A surface rich in alanine, glycine and proline offers a binder few long side chains to grip and few charges to pair with. Such was the site considered here, on an SCP domain-containing protein from Roseovarius, where a helical face adjoined a short strand and its neighbouring loops. All structures and binding outcomes described below were computed predictions, and none was measured.

Target sequence: MILATTLLLAACGGGGIGPGPQESVVRAGPISHIPGDLSRQALDAVNSYRAQYSQPLLRTNGRLAAAAASHAADMAATDGLSHTGSDGGDVADRARAAGYDYCFIAENIAQGPQDIPEALAGWMASPGHRQNMLNPRAREMALAQRGAYWVMVLGERGC

Starting minibinder, 79 residues: MLTKEEFIEYEKILLEIFEDSKKGAKEIEKFFKKQLKKGKFSEEDAYFKGLKVYIKYGNKKIKKKYEEFSKKVPPKFFK

This is the structural model for those sequences.
């Protein structure tokens, strides 16, 4: 009889049949386990900008967060600011690798902002990057940082 | 690194952008005076100082000037 529940993690546990070493292992919200993921902290500020321009509000997406964090880590490791990763891939490739079935994808990157307000204000002051932040197709976003490098990804899926 | 002359020119550009904010202009002048005394002519430091002042003191006139300045910003920091 198989009652394998996909739990669970942390603690300790009990080996055996006990509460399953997996009682506290719910991975249903892995966003908090993505190093460098700032999406939840940034969401209200991004949506404040979008509301000023009468654009649909965004929500976060964990697959976009994985893509953003991966690229931020890659740029930090290579010490280079580029949309092209060290493997030759672009934001579309990273989104697909993360399992995000996009019909729209866009990316802003930066080197040097010290906090979320600086990253967002810098992109908003630049017309091309502002166009990505305010894109009427976007429905979901992520923001990640590693070292001096910042990645914002905006997307829509399921078209 | 910028030359000293380029760094002073950078200050002039920022002061023109912030002419409509006494507090913003004063913060720019203080920063540049300090960096000139130290001999530190970093374009990155100057750029992000301008951005910090913009976040604090940007108004409608300053926003327009800052956006025109940002069209010329090299893609060194934002892409």
């Amino acid at each position: 009889m198989i009652l394998a529940t996909t739990l669970l993690l942390a603690a300790c546990g009990g080996g055996g049949i006990g509460p399953g070493p997996q009682e506290s292992v719910v991975r249903a919200g892995p966003i908090s386990h993505i190093p460098g993921d700032l999406s939840r902290q940034a969401l209200d500020a991004v949506n404040s900008y979008r509301a000023q321009y009468s654009q649909p509000l965004l929500r976060t997406n964990g697959r976009l967060a994985a893509a953003a964090a991966s690229h931020a880590a890659d740029m930090a490791a290579t010490d280079g600011l580029s949309h092209t990763g060290s493997d030759g891939g672009d934001v579309a490739d990273r989104a697909r690798a993360a399992g995000y079935d996009y019909c729209f994808i866009a990316e802003n990157i930066a080197q040097g902002p010290q906090d979320i307000p600086e990253a967002l204000a810098g992109w908003m002051a630049s017309p091309g990057h502002r166009q990505n932040m305010l894109n009427p197709r976007a429905r979901e976003m992520a923001l990640a940082q590693r070292g001096a490098y910042w990645v914002m990804v905006l997307g829509e899926r399921g078209c | 690194m910028l030359t000293k002359e380029e760094f002073i020119e950078y200050e002039k550009i920022l002061l023109e952008i912030f002419e409509d904010s006494k507090k913003g202009a004063k913060e720019i002048e203080k920063f540049f005076k300090k960096q000139l005394k130290k001999g530190k002519f970093s374009e990155e430091d100057a750029y992000f100082k301008g951005l910090k002042v913009y976040i604090k003191y940007g108004n409608k006139k300053i926003k327009k000037k800052y956006e025109e300045f940002s069209k010329k910003v090299p893609p060194k920091f934002f892409k």

In the starting model, the binder met the target through helix 3, helix 4 and its C-terminal loop. Each trial introduced one or two substitutions into the best design so far, termed the reference, and was judged against it.

In trial 1, F78→L in the binder's C-terminal loop was predicted to bind far more weakly. The phenylalanine ring had lain against target A110, P113, A119, G122 and W123, whereas the leucine variant could not be placed reliably on the target. In this design, the smaller side chain may have covered too little of that nonpolar patch.

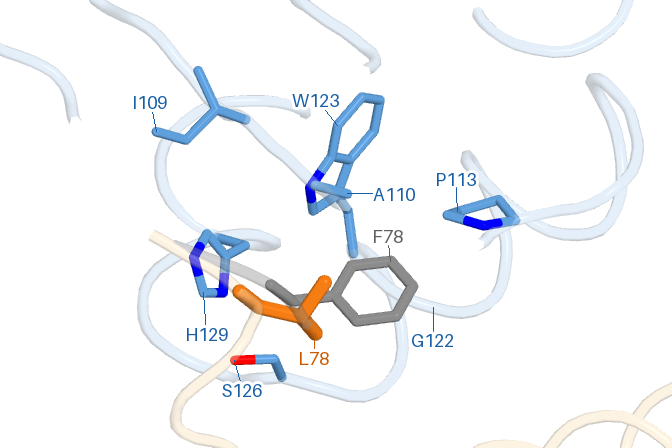
Binder F78→L near target A110, P113, G122 and W123, with the old side chain in gray, the new one in orange and target residues in blue. Only one of the repeated predictions is pictured each time, with dashes for its possible hydrogen bonds; the text counts only contacts that most of the models share.

Trial 2 made F48→K in helix 3, and computed binding went down sharply. Binder F48 had covered target G112 and P113, and the lysine variant had no dependable binding mode. A charged, flexible chain was probably a poor replacement for a flat ring against this loop.

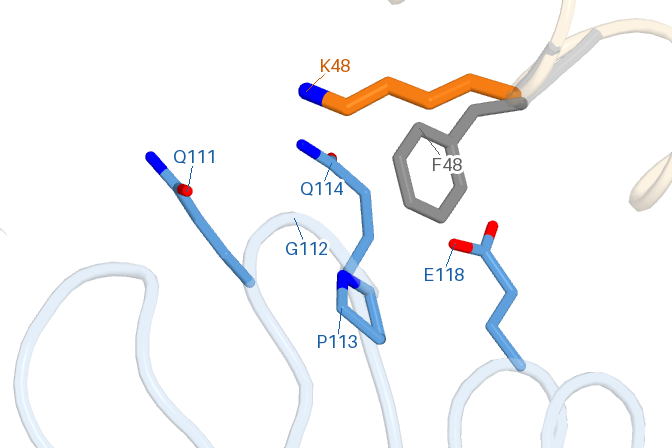
Binder F48→K, superimposed on the earlier pose, beside target G112 and P113.

With S70→V in helix 4, trial 3 was expected to be a stronger binder. Serine had only grazed target A125, while valine packed against both A125 and S126, suggesting that its branched, nonpolar side chain filled unused space. This variant became the reference.

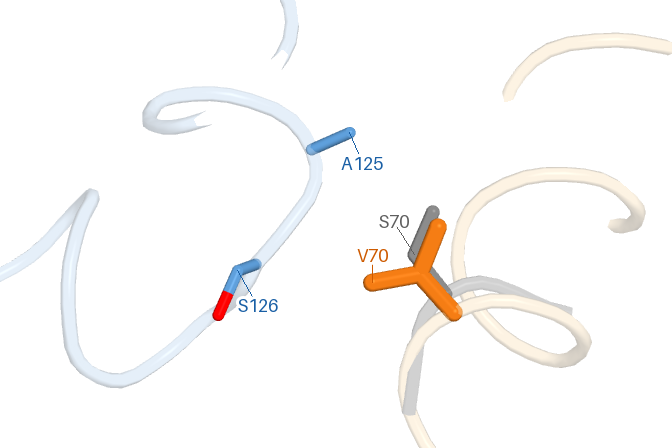
Binder S70→V beside target A125 and S126.

Trial 4, F78→M, was predicted to bind more weakly. Methionine retained the contacts with target A110, G122 and W123 but lost P113 and A119, apparently fitting the patch less completely than the ring.

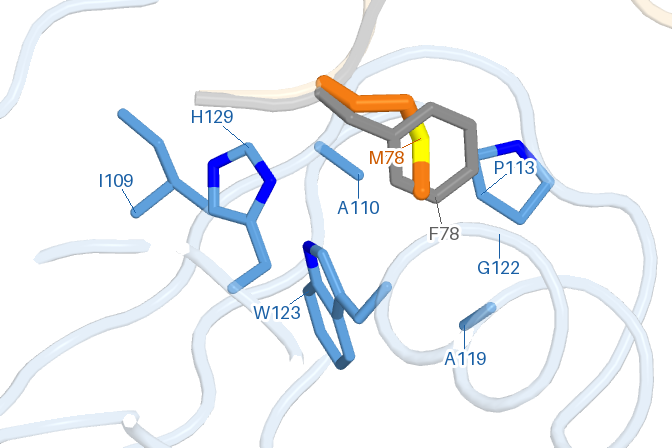
Binder F78→M among target A110, P113, A119, G122 and W123.

Trial 5 combined E67→H/K71→V in helix 4, and computed binding fell steeply. Binder E67 had touched target A125 and formed a salt bridge with R130, while binder K71 had rested on target P127. No convincing complex was obtained. Loss of the charge pair was a plausible cause, but neither substitution was tested alone.

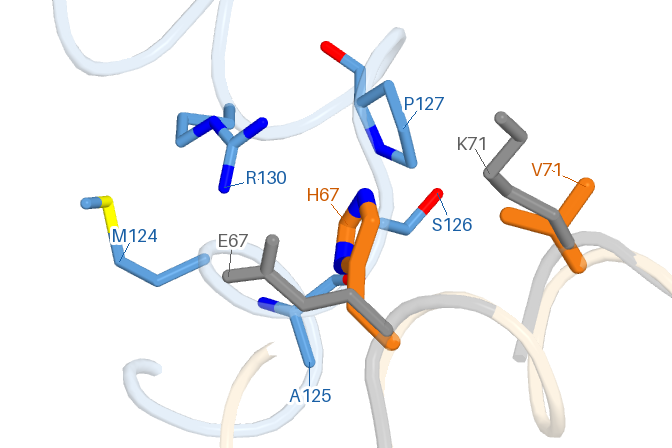
Binder E67→H/K71→V, overlaid on the earlier pose, with target A125, P127 and R130.

In trial 6, I13→K in helix 1 left computed binding essentially unchanged. Neither side chain made a persistent contact with the target, and the substitution was not retained.

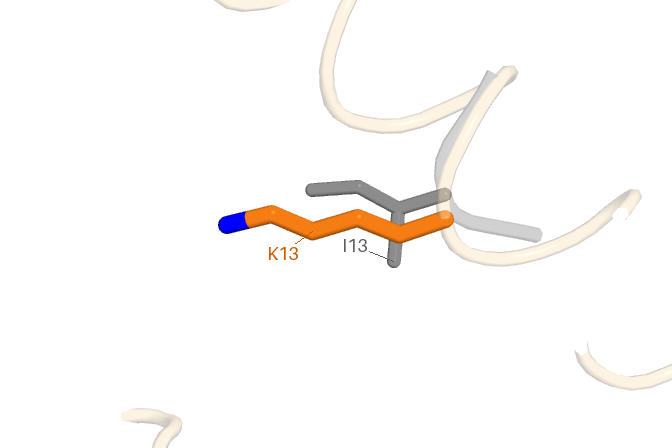
Binder I13→K, with no target residue near enough to be drawn.

Trial 7 paired L51→H/K52→E in helix 3 and was expected to give a much weaker binder. Binder L51 had packed against target E118, A121 and G122, while binder K52 had formed a salt bridge with E118 and a hydrogen bond to target Q114. The variant had no reliable placement. Repulsion between glutamates and a more polar group at position 51 could both have contributed.

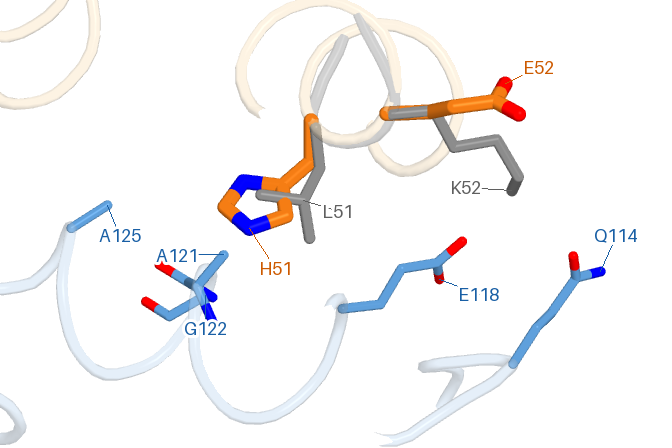
Binder L51→H/K52→E, superimposed on the earlier pose, with target Q114, E118, A121 and G122.

V70→R, in trial 8, lowered computed binding greatly. Valine had fitted against target A125 and S126, but the arginine variant yielded no trustworthy complex. Its long, charged side chain was probably difficult to accommodate there.

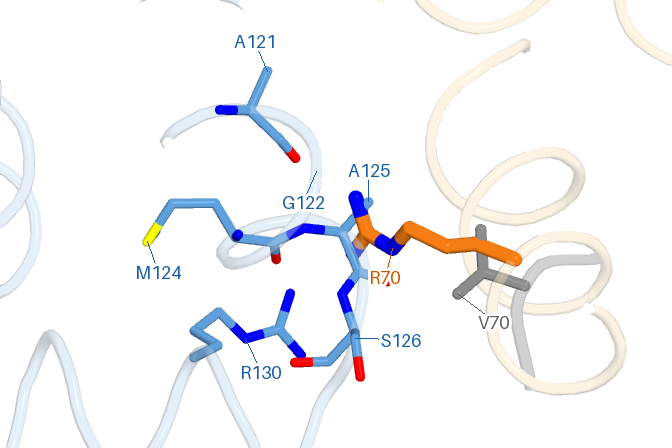
Binder V70→R, overlaid on the earlier pose, near target A125, S126 and R130.

Trial 9 introduced E44→M/K52→R into helix 3 and was predicted to bind more tightly. Where glutamate had scarcely reached target G112, methionine packed against Q111. Arginine preserved the packing and salt bridge with target E118, although the hydrogen bond to Q114 disappeared. The added packing may have helped, but the gain could be assigned only to the pair. Both substitutions joined V70 in the reference.

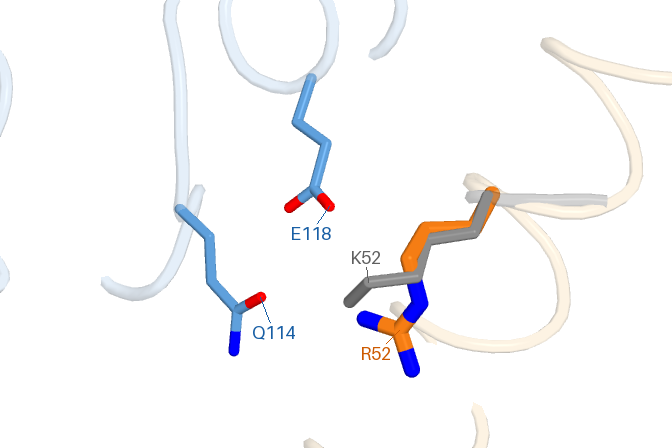
Binder K52→R beside target Q114 and E118.

In trial 10, M44→S/K79→T, which altered helix 3 and the C-terminal residue, reduced computed binding. Serine gave up the contact with target Q111. Threonine maintained the backbone hydrogen bonds to target I109 and H129 and the packing on I109, but no longer reached L81. Binder K63 also came close to the like-charged target R130, so lost packing and repulsion were both possible causes.

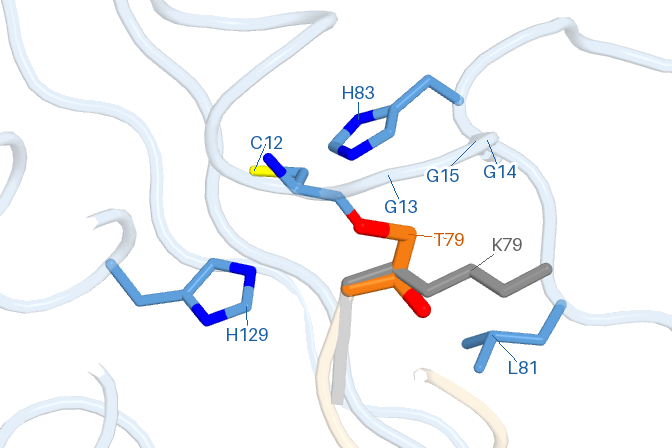
Binder K79→T near target L81, H83 and H129.

Trial 11, K63→I/K79→L, was predicted to bind about as tightly as the reference. In helix 4, isoleucine lost the hydrogen bond that binder K63 had made to target Y53. Leucine reproduced the terminal lysine's packing on target L81 and I109 and both backbone hydrogen bonds, suggesting that a positive side chain was dispensable at position 79. The pair was not carried forward.

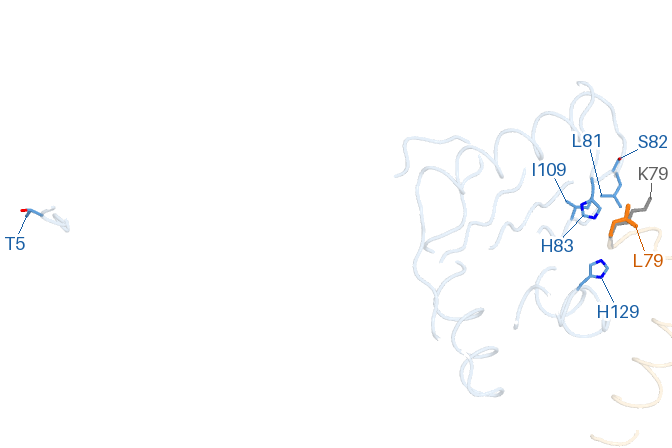
Binder K79→L with target L81, I109 and H129.

Trial 12 applied V70→R to the updated reference, and computed binding went down. Arginine formed a hydrogen bond to the backbone of target G122 in place of valine's packing on A125 and S126. The polar contact apparently did not compensate for that close fit.

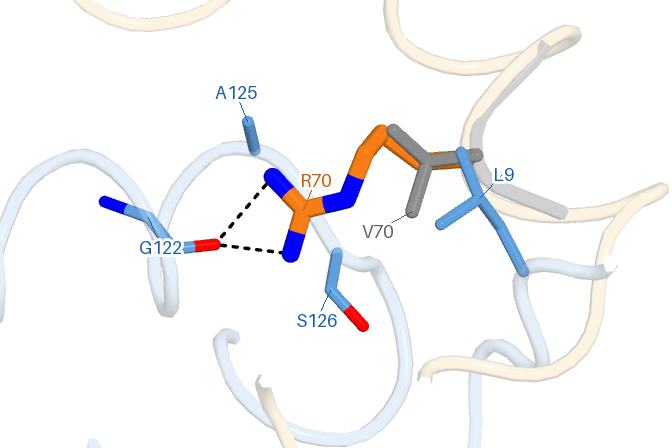
Binder V70→R near target G122, A125 and S126, with the old binder superimposed on the new pose.

With K79→F, trial 13 was expected to be a far weaker binder. Phenylalanine kept the packing on target L81 and I109, preserved both backbone hydrogen bonds and added a contact with H83. These contacts did not explain the decline.

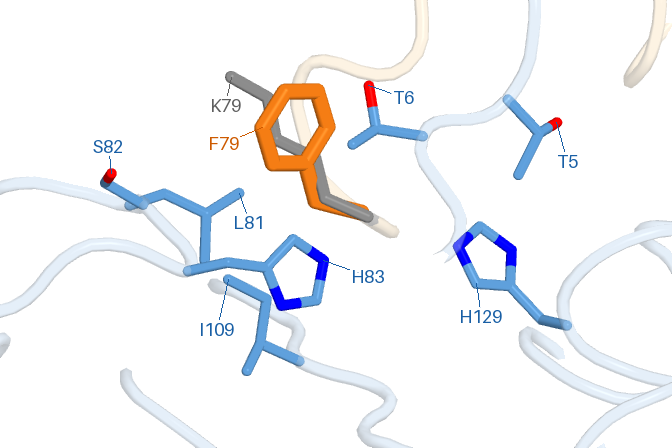
Binder K79→F among target L81, H83, I109 and H129.

Trial 14 made K63→W/F78→R, and computed binding dropped markedly. The substitutions removed the lysine that bonded to target Y53 and the ring that covered the patch around target W123, leaving no credible docked arrangement. Placing a charge in that nonpolar patch was a likely penalty, although the bulky tryptophan could also have mattered.

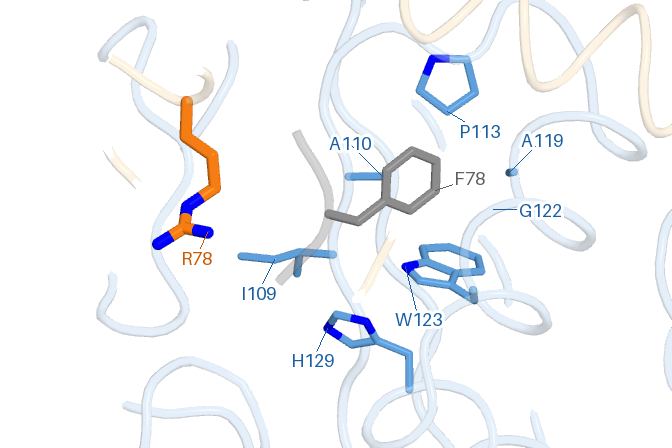
Binder F78→R, overlaid on the earlier pose, with target A110, P113, A119 and W123.

In trial 15, F78→L was repeated on the current reference and left predicted binding about level. Leucine touched target A110, G122 and W123 but not P113 or A119, and binder V70 lost its contact with target A125. The contrast with trial 1 suggested that the three substitutions acquired since then had made the interface less dependent on the ring. The reference kept F78.

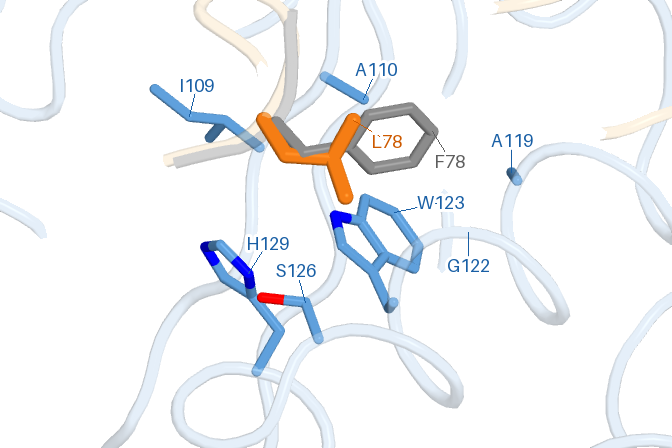
Binder F78→L beside target A110, A119, G122 and W123.

Trial 16 placed V73→Y in the loop after helix 4, and computed binding went up. Neither valine nor tyrosine held a lasting contact with the target, so the interface offered no direct explanation, though an effect on the loop's conformation was conceivable. Y73 entered the reference.

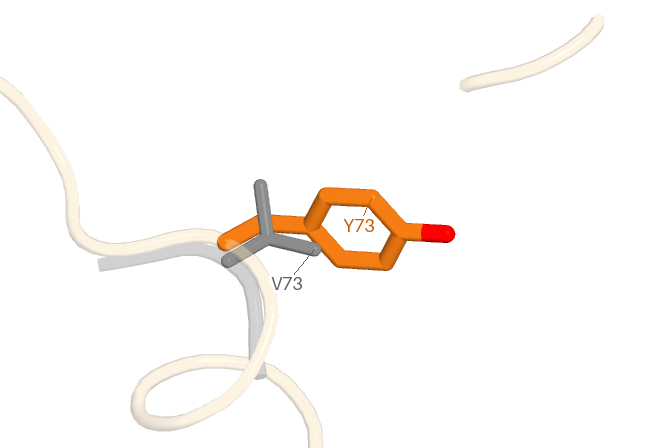
Binder V73→Y, with no target residue within drawing range.

Trial 17, L51→P, was predicted to bind much more weakly. Leucine had lain across target E118, A121 and G122, and the variant could not be positioned with confidence. Proline lacks the amide hydrogen needed for helical hydrogen bonding, so it may have distorted helix 3 as well as removing packing surface.

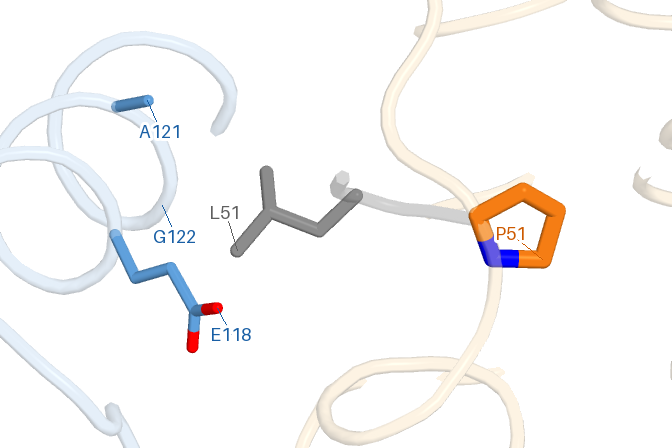
Binder L51→P, superimposed on the earlier pose, beside target E118, A121 and G122.

In trial 18, L51→R/V70→R sent computed binding far down. Of leucine's three target partners, R51 retained only A121, also bonding to its backbone, while R70 lost target S126 and merely brushed A125. Binder I55 lost target E118 and A121, and binder Y66 lost A125. Meanwhile, binder M44 gained target G112, and binder F48 gained target Q111 and E118. Together, the arginines appeared to tip the binder away from much of the target helix.

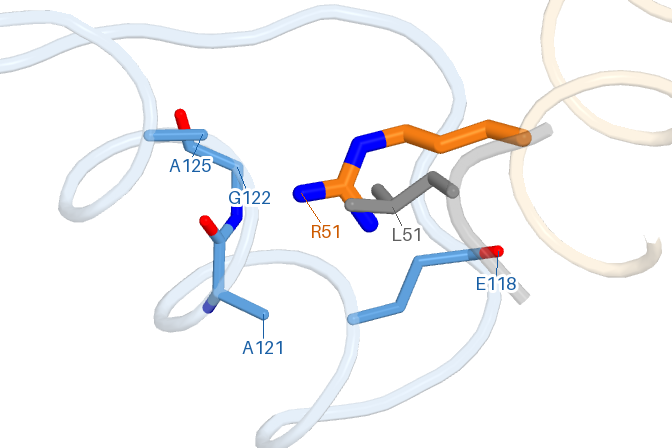
Binder L51→R with target E118, A121, G122 and A125.

With F78→G, trial 19 was expected to be a much weaker binder. Glycine left no side chain to cover target A110, P113, A119, G122 and W123, and no well-defined complex emerged. Greater flexibility in the loop may have compounded the loss of packing.

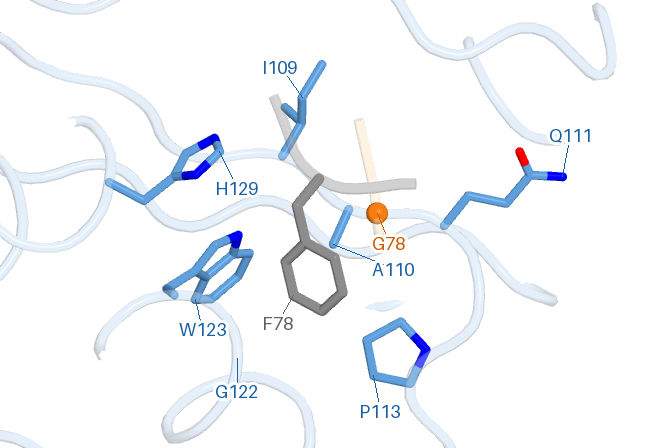
Binder F78→G, overlaid on the earlier pose, near target A110, P113, G122 and W123.

The best design overall was that of trial 16, carrying E44→M/K52→R/S70→V/V73→Y. It was predicted to bind far more tightly than the starting design, and its interface was modelled with confidence.

Final sequence: MLTKEEFIEYEKILLEIFEDSKKGAKEIEKFFKKQLKKGKFSEMDAYFKGLRVYIKYGNKKIKKKYEEFVKKYPPKFFK

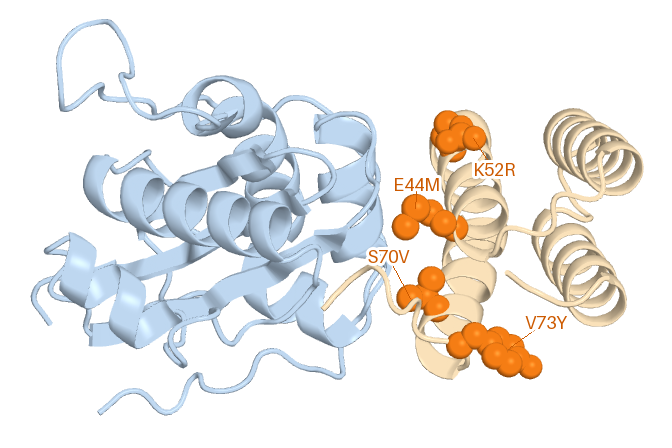
The whole final complex, with the target in pale blue, the binder in pale orange and side chains differing from the start as orange spheres.

Taken together, the predictions favored close nonpolar packing on the target's small residues, flanked by complementary charges. Binder L51, I55, Y66 and V70 covered the target surface from E118 to S126, with compact valine preferred to either serine or arginine at position 70. Binder R52 and E67 paired with target E118 and R130, although the value of neither salt bridge was isolated. The ring of binder F48 covered target G112 and P113, and binder M44, favored together with R52, reached target Q111.

In the binder's C-terminal loop, F77 and K79 formed backbone hydrogen bonds with target Q111 and I109. Between them, position 78 called for a large hydrophobic side chain, most dependably phenylalanine, with leucine tolerated only in an already improved design. Position 79 suited lysine or, alongside K63→I, leucine, and tyrosine was favored at position 73 without steady target contact. The predictions argued against lysine at 48, proline at 51, arginine at 70, glycine or methionine at 78 and phenylalanine at 79, as well as combinations that removed a salt bridge, shortened both 44 and 79, or put polar or charged groups at 51 or 78.